Mutating a nanobody against a Planctomycetia SMI1/KNR4 family protein

A loop phenylalanine, with a tryptophan beside it and acidic residues close by, marks the site of interest on this SMI1/KNR4 family protein from Planctomycetia. The binder is a nanobody (VHH). Every structure and binding effect here is computed, and none is measured.

Target sequence: MNERLRQLLVAAWHACPEEERHPPAAEGDLRAFEVEFGTIPPAFREYLTVCGGRVGGDGEWIDGLPELADSHRQFRADNEFWHMRGVFIIGWDGGGNPFGIELSSGRVLVEDHDFGGIHEMAPSFPAFLAAGLSPNAEPGAAPDTAG

Starting nanobody: QVQLVESGGGLVQAGGSLRLSCAASGNIRSINRRGWYRQTPGSQRELVATIKYEGIDSAGNTNYVDSVKGRFTISGDNAKNTVYLQMSSLKPEDTAVYYCNLINIIPGPGRYEFYWGQGTQVTVSS

Predicted starting complex, target first:
Amino acid sequence: MNERLRQLLVAAWHACPEEERHPPAAEGDLRAFEVEFGTIPPAFREYLTVCGGRVGGDGEWIDGLPELADSHRQFRADNEFWHMRGVFIIGWDGGGNPFGIELSSGRVLVEDHDFGGIHEMAPSFPAFLAAGLSPNAEPGAAPDTAG
Amino acid sequence: QVQLVESGGGLVQAGGSLRLSCAASGNIRSINRRGWYRQTPGSQRELVATIKYEGIDSAGNTNYVDSVKGRFTISGDNAKNTVYLQMSSLKPEDTAVYYCNLINIIPGPGRYEFYWGQGTQVTVSS
Repeated sequence: MNERLRQLLVAAWHACPEEERHPPAAEGDLRAFEVEFGTIPPAFREYLTVCGGRVGGDGEWIDGLPELADSHRQFRADNEFWHMRGVFIIGWDGGGNPFGIELSSGRVLVEDHDFGGIHEMAPSFPAFLAAGLSPNAEPGAAPDTAG
Repeated sequence: QVQLVESGGGLVQAGGSLRLSCAASGNIRSINRRGWYRQTPGSQRELVATIKYEGIDSAGNTNYVDSVKGRFTISGDNAKNTVYLQMSSLKPEDTAVYYCNLINIIPGPGRYEFYWGQGTQVTVSS
């Protein structure tokens, strides 16, 4: 991710209550995940090293490394239920829909289990993260400036 | 933990009616979504109907696949642990195993929890 986006992410991470934030992911834990589940897309891998997960979703729950393992196990176990293929799952929206990074394109896709099908949420994970931290991100923007 | 138990399946003639029940036990969150799915051999599960509760007093927001609109009704009370699928004007193509599904939505640092029942067979003859 670019330096500006990284600084927004770090600020949002510090604004998160201590009991709710994940520690930055350790390199050893990232490699252990990758042995079991495959290579983490580079932009998301960087995201986990900065904030450990959970930060930057605007009503969406972006997984930290512990949740990521469970999400992959669950998504793969329910392969007759979910239709998305070639997608690295990174979280779940507020309705329990999985979203992730399409490995072939880098797009962020969601599968809406309530008849909505598969849709693009963003053209890339950095774009997805920037949108969540900026235009509808009232919690991060308003409290810091309004006092 | 949540457990789901379906009941009410069986054999019925075309044009008939059945009412499926899904009894849930365990820790059900006030924000949750229940669904009915169906599956025939060799096919993927098809979502049939959903009811999404936005809180303890929510009436629930319902949705249906087009092929069952006007024939099937999903219902329940979020304060009660049972959700129903009322199926009317049944057709042979409605023959399937019907599965109940529950999604607990856990706000804050929480997680999503998916649960499935073991299924109940619905067979529509002739």

Numbering is sequential along each chain and follows no antibody scheme. Each step mutates the working design, meaning the best one so far, and is judged against it. The starting nanobody cannot be placed on the target with confidence.

Step 1. With G110P, the binder is expected to bind more tightly. The model now settles on a pose, in which P110 of CDR3 only grazes Q74 on a target helix. So light a contact hardly explains the gain. More plausibly, replacing flexible glycine with proline restricts the loop to shapes that suit the site. G110P enters the working design.

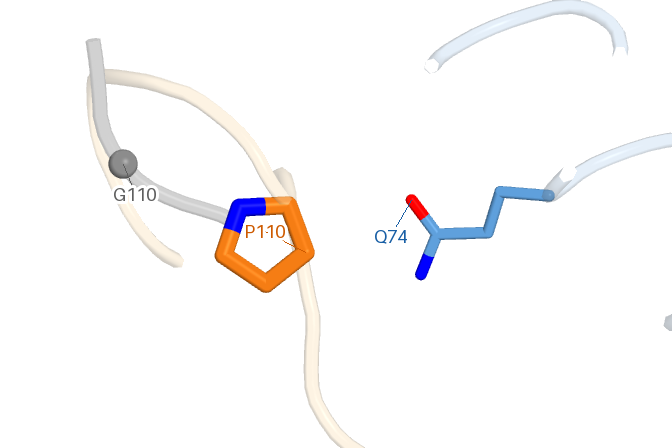
G110P beside target Q74, with the old residue in gray, the new one in orange and the target in blue. These views use one predicted model apiece and draw its polar contacts as dashes; some don't hold up in repeat predictions, and the text doesn't count them.

Step 2. F114E on the binder: predicted binding is sharply down against the working design. F114 in CDR3 rests against target D78 and F81, and with glutamate there the binder has no reliable placement. The mutation removes a nonpolar surface and brings a negative charge next to D78, which probably repels it. F114 stays.

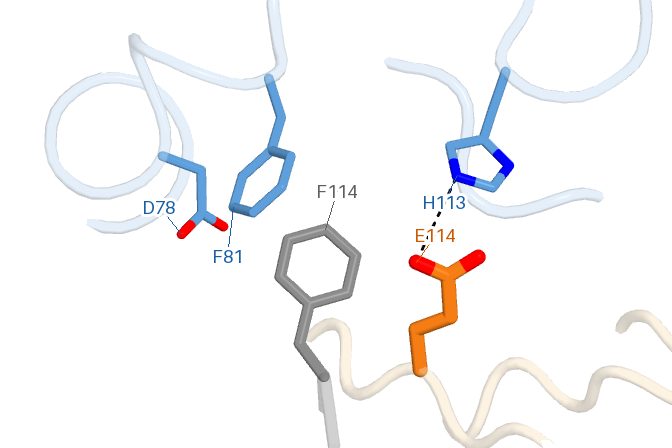
F114E with target D78, F81 and H113.

Step 3. The mutation is R29L, and the modelled hold on the target is looser. R29 in CDR1 has no lasting contact with the target, yet the pose becomes uncertain with leucine. The contacts do not explain this result, though losing a positive charge may weaken long-range attraction to an acidic target. R29 is kept.

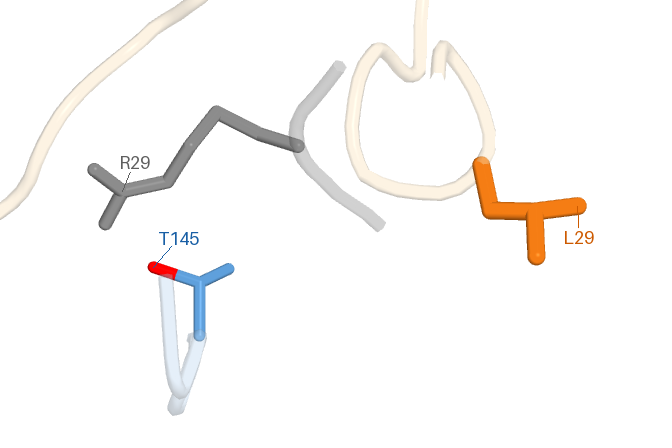
R29L with target T145.

Step 4. The K52S variant is predicted to bind far less tightly than the working design. K52 in CDR2 forms a salt bridge with D114 in a target loop. Serine is short and uncharged, so it cannot make that pairing, and the variant finds no convincing pose. A positive charge near D114 appears to matter, and the mutation is dropped.

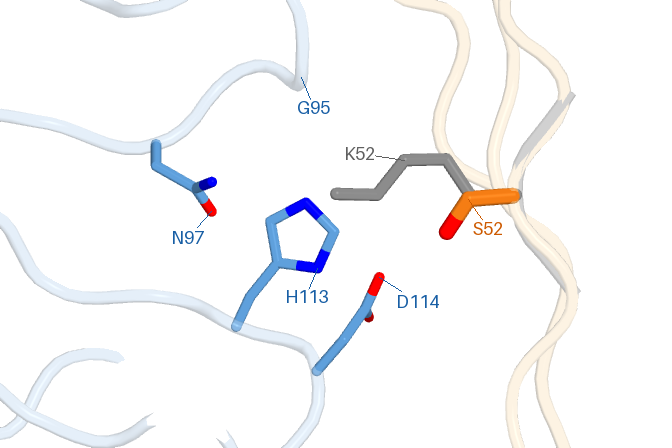
K52S with target G95, N97, H113 and D114.

Step 5. With P109E, the binder is expected to bind less tightly. P109 in CDR3 lies against E67 on a target helix, and the glutamate variant has no dependable pose. Two carboxylates side by side could repel, or the loop could miss the rigidity of proline. This step alone cannot separate the two explanations. P109 stays.

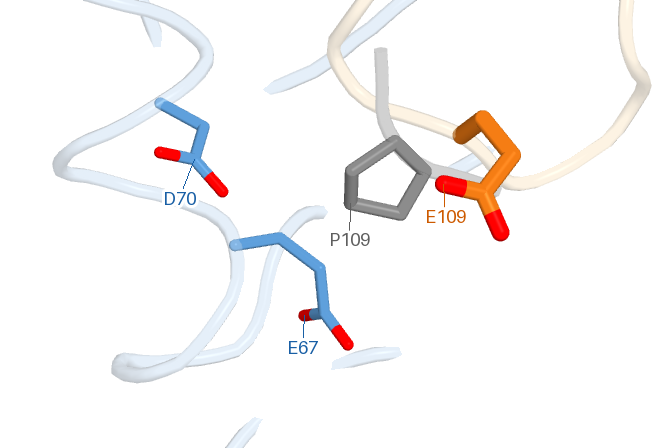
P109E with target E67 and D70.

Step 6. I31T/P109I/P110Q on the binder: computed binding is far down. In the working design, I31 of CDR1 brushes target G94, P109 sits against E67, and P110 grazes Q74. The variant cannot be placed reliably. Removing both prolines may leave CDR3 too flexible, but the loss cannot be assigned to any one mutation. All three are discarded.

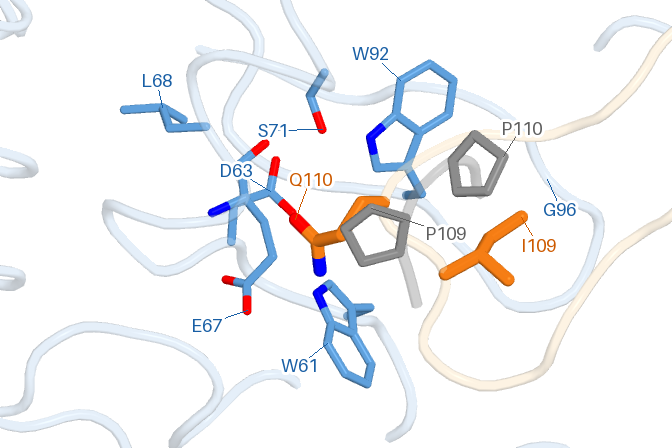
P109I/P110Q with target residues including W61, E67 and W92.

Step 7. The mutation is F114Q, and the predicted hold on the target is much tighter. Where phenylalanine touches both D78 and F81 of the target, glutamine keeps only F81, so added contact is not the explanation. The bulky ring may simply fit poorly here. Glutamine is also nearly the same shape as the glutamate of step 2, which points to charge as the cause of that earlier loss. The working design now carries G110P/F114Q.

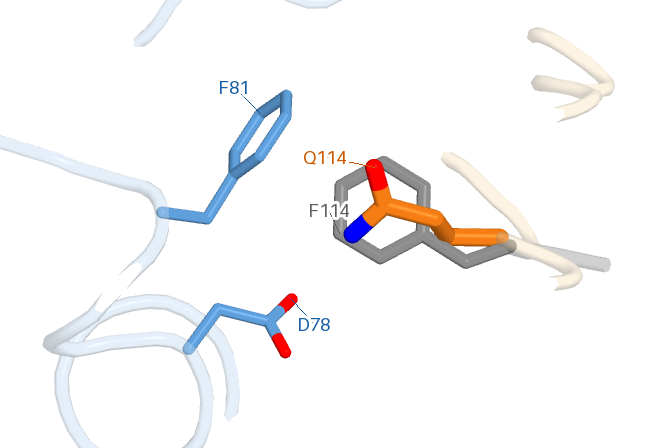
F114Q with target D78 and F81.

Step 8. The K52R/I103M/Q114L variant is predicted to bind more tightly than the working design. In CDR3, I103 meets only target F81, while the longer, flexible methionine also reaches W82 and H113, a cluster of rings that suits its polarizable sulfur. L114 keeps F81 and regains D78. R52 retains a positive charge but gives up the salt bridge to target D114, only skimming that residue, G95 and H113. Elsewhere, binder R33, Q44 and R45 gain packing against target F81, H83 and E80, respectively. Fuller coverage of the F81 loop is a plausible reason for the gain, though no single mutation can take the credit. All three join G110P in the working design.

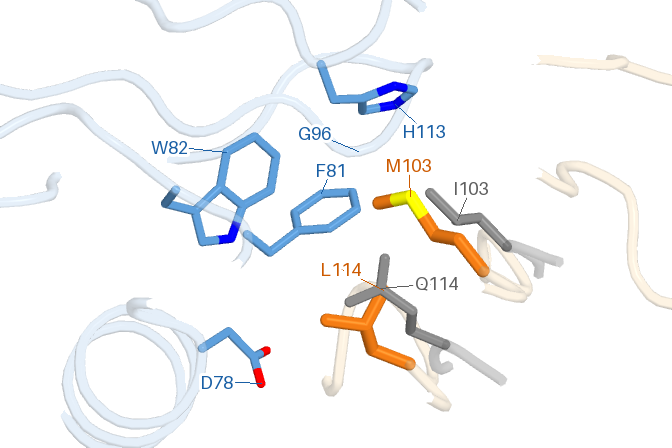
I103M/Q114L with target D78, F81, W82, G96 and H113.

Step 9. With R33Q/I105L/Y112V, the binder is expected to bind far less tightly. R33 in CDR1 lies against target F81, hydrogen-bonds to the H113 backbone and forms a salt bridge with D114. In CDR3, I105 covers target G95. Y112 nestles among target Q74, D78, W82 and W92, with hydrogen bonds to D78 and W82 and a backbone hydrogen bond to Q74. The variant has no trustworthy pose. Glutamine lacks the charge of arginine, and valine lacks the ring and hydroxyl of tyrosine, so either could be costly, and I105L may contribute too. None is kept.

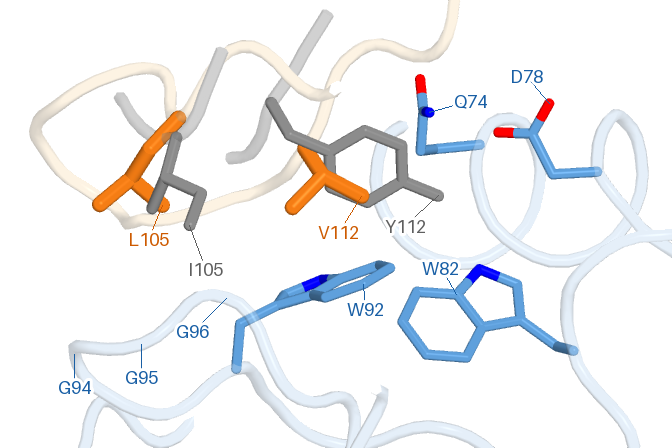
I105L/Y112V with target residues including Q74, D78, W82, W92 and G95.

Step 10. T50D/N101Y/Y112T on the binder: predicted binding falls steeply. T50 in CDR2 touches target D114, N101 in CDR3 touches F81, and Y112 holds the network described above. After mutation the placement is uncertain. Aspartate may repel D114, tyrosine may crowd F81, and threonine is probably too small to fill the space Y112 leaves. These effects cannot be separated, and the working design is unchanged.

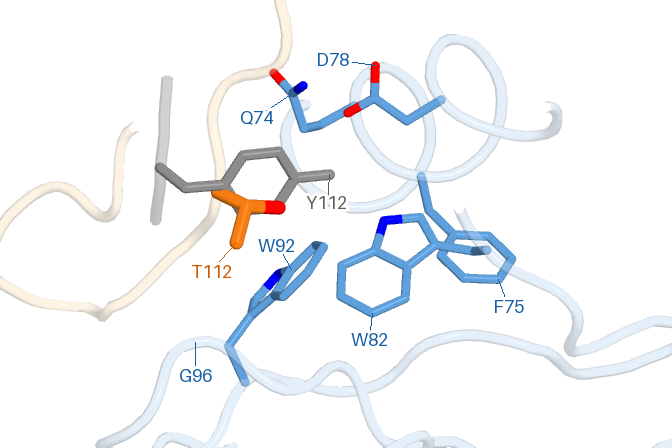
Y112T with target residues including Q74, D78, W82 and W92.

Step 11. The mutation is L114F, and the computed hold is much looser. The restored phenylalanine touches target D78 and F81 just as leucine does, but binder R33, N101 and M103 all lose their packing against F81. New hydrogen bonds from binder Q44 to the target backbone at N79 and W82 do not compensate. The larger ring seems to keep F81 from settling among its other partners, consistent with the gain on removing it in step 7. L114 stays.

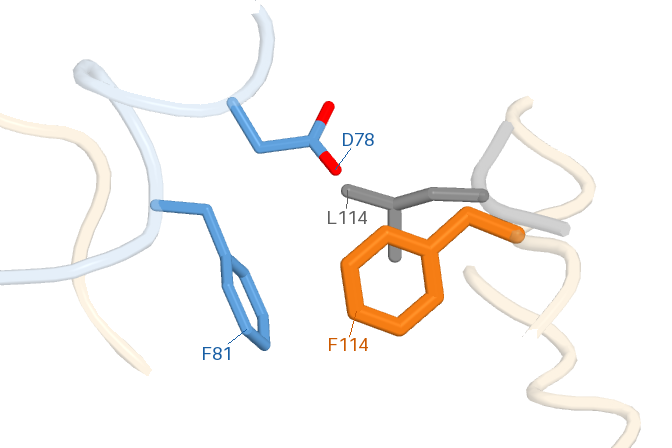
L114F with target D78 and F81.

Step 12. The M103L/P109H/Y112I variant is predicted to bind far less tightly than the working design. L103 keeps target F81 and H113 but loses W82. H109 stays against E67 and trades the W61 contact for a hydrogen bond to D63. I112 retains the backbone hydrogen bond to Q74 and touches W82, W92 and G96, but loses the packing against Q74 and D78 and the hydrogen bonds to D78 and W82. Binder R45 also loses its salt bridge to target E80, and binder V65 its contact with F115. Nonpolar bulk at 112 may be a poor substitute for tyrosine, though the other mutations could share the blame. All are dropped.

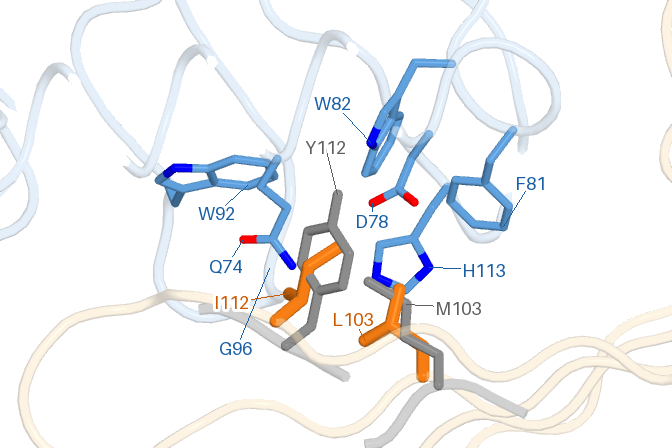
M103L/Y112I with target residues including D78, F81, W82, W92 and H113.

Step 13. With P109D, the binder is expected to bind less tightly. P109 now rests against target W61 as well as E67, whereas aspartate makes no persistent contact. Its neighbors change partners too: P110 picks up target W61 and W92, and R111 loses W92. As in step 5, an acid near E67 is disfavored, which suggests repulsion. P109 is kept.

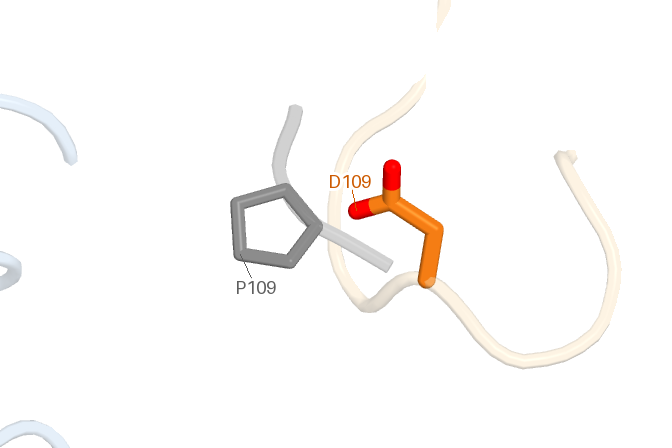
P109D, with no target residue near enough to be drawn.

Step 14. M103F on the binder: predicted binding is about level with the working design. Phenylalanine keeps the contacts with target F81, W82 and H113 and adds G96, while binder P109 loses W61. This position seems to have room for a ring, unlike binder position 114, but there is no clear net benefit. M103 stays.

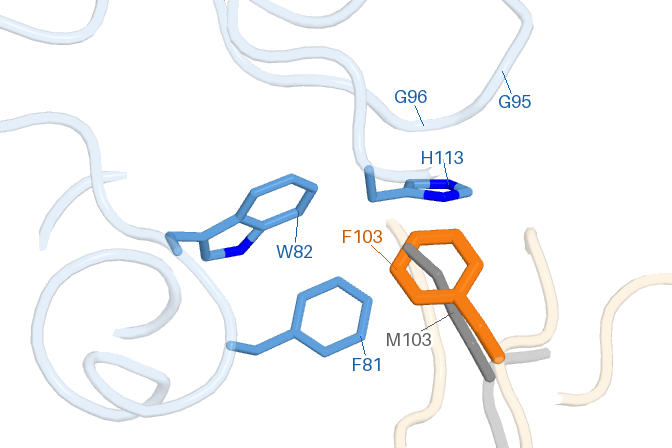
M103F with target F81, W82, G95, G96 and H113.

Step 15. The mutations are R33D/R52F/Y112M, and the modelled hold is much looser. R33 pairs with target D114, R52 lies at the edge of contact with it, and Y112 hydrogen-bonds to D78 and W82. The variant yields no settled pose. Removing both positive charges near D114 and adding a negative one probably turns attraction into repulsion, and methionine cannot replace the tyrosine hydroxyl. The share of each mutation is unknown, and none is carried forward.

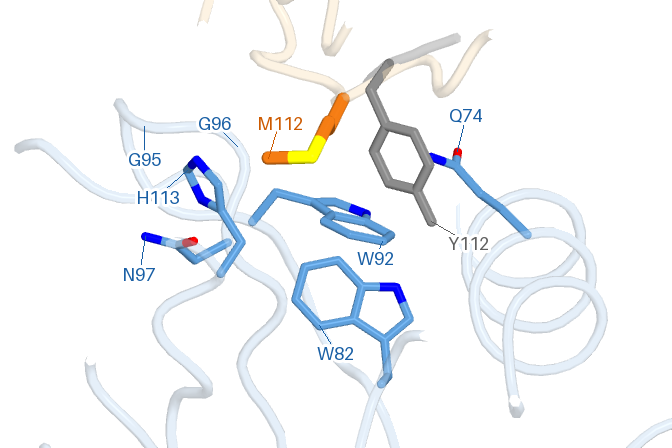
Y112M with target residues including Q74, W82 and W92.

Step 16. The P109K variant is predicted to bind about as tightly as the working design. Lysine gives up the proline's contacts with target W61 and E67 and forms no stable ones of its own. Aspartate loses the same contacts in step 13 and fares worse, so negative charge explains the acidic variants better than the loss of proline alone. With no clear gain, P109 stays.

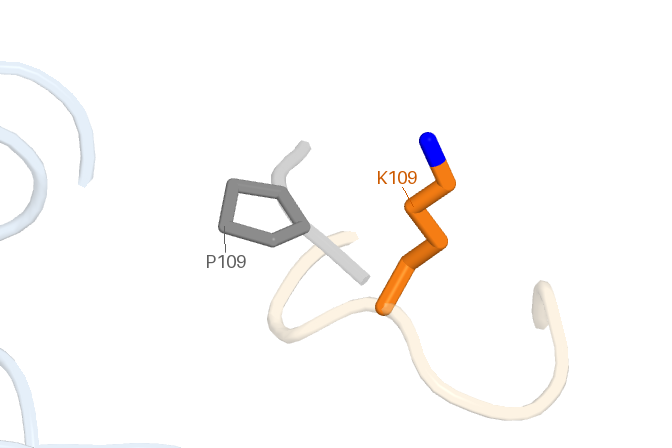
P109K, with no target residue near enough to be drawn.

The best design overall comes from step 8. It carries K52R/I103M/G110P/F114L relative to the start, has a confidently modelled interface, and is predicted to bind far more tightly than the starting nanobody.

Final sequence: QVQLVESGGGLVQAGGSLRLSCAASGNIRSINRRGWYRQTPGSQRELVATIRYEGIDSAGNTNYVDSVKGRFTISGDNAKNTVYLQMSSLKPEDTAVYYCNLMNIIPGPPRYELYWGQGTQVTVSS

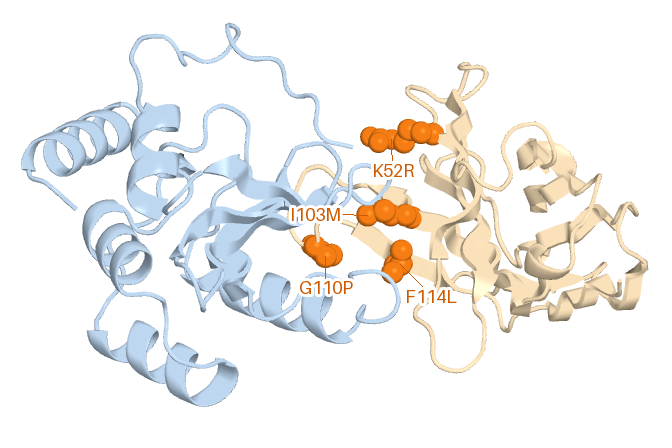
The final complex, with the target in pale blue, the binder in pale orange and the side chains that differ from the start as orange spheres.

The predictions favor a binder that surrounds target F81 without crowding it. Here R33, N101, M103 and L114 do so together with framework Y37 and W116. Binder position 114 does best with an uncharged, medium-sized side chain such as leucine or glutamine, and position 103 accepts methionine or phenylalanine. Y112 supplies both a ring for target W82 and W92 and a hydroxyl for hydrogen bonding. Every variant lacking it fares far worse, although it is never mutated alone.

They also favor positive charge facing the target's acids: R33 and a basic residue at 52 near D114, and framework R45 at E80. Framework L47, N63 and V65 extend the interface over target F115, while in CDR3, I105 covers G95 and R111 lies against W61 and W92. Proline is preferred to glycine at 110, proline or lysine serves at 109, and arginine is preferred to leucine at 29. The clearest things to avoid on the binder, by these predictions, are an acid at 109, glutamate or phenylalanine at 114, and a short, neutral serine at 52.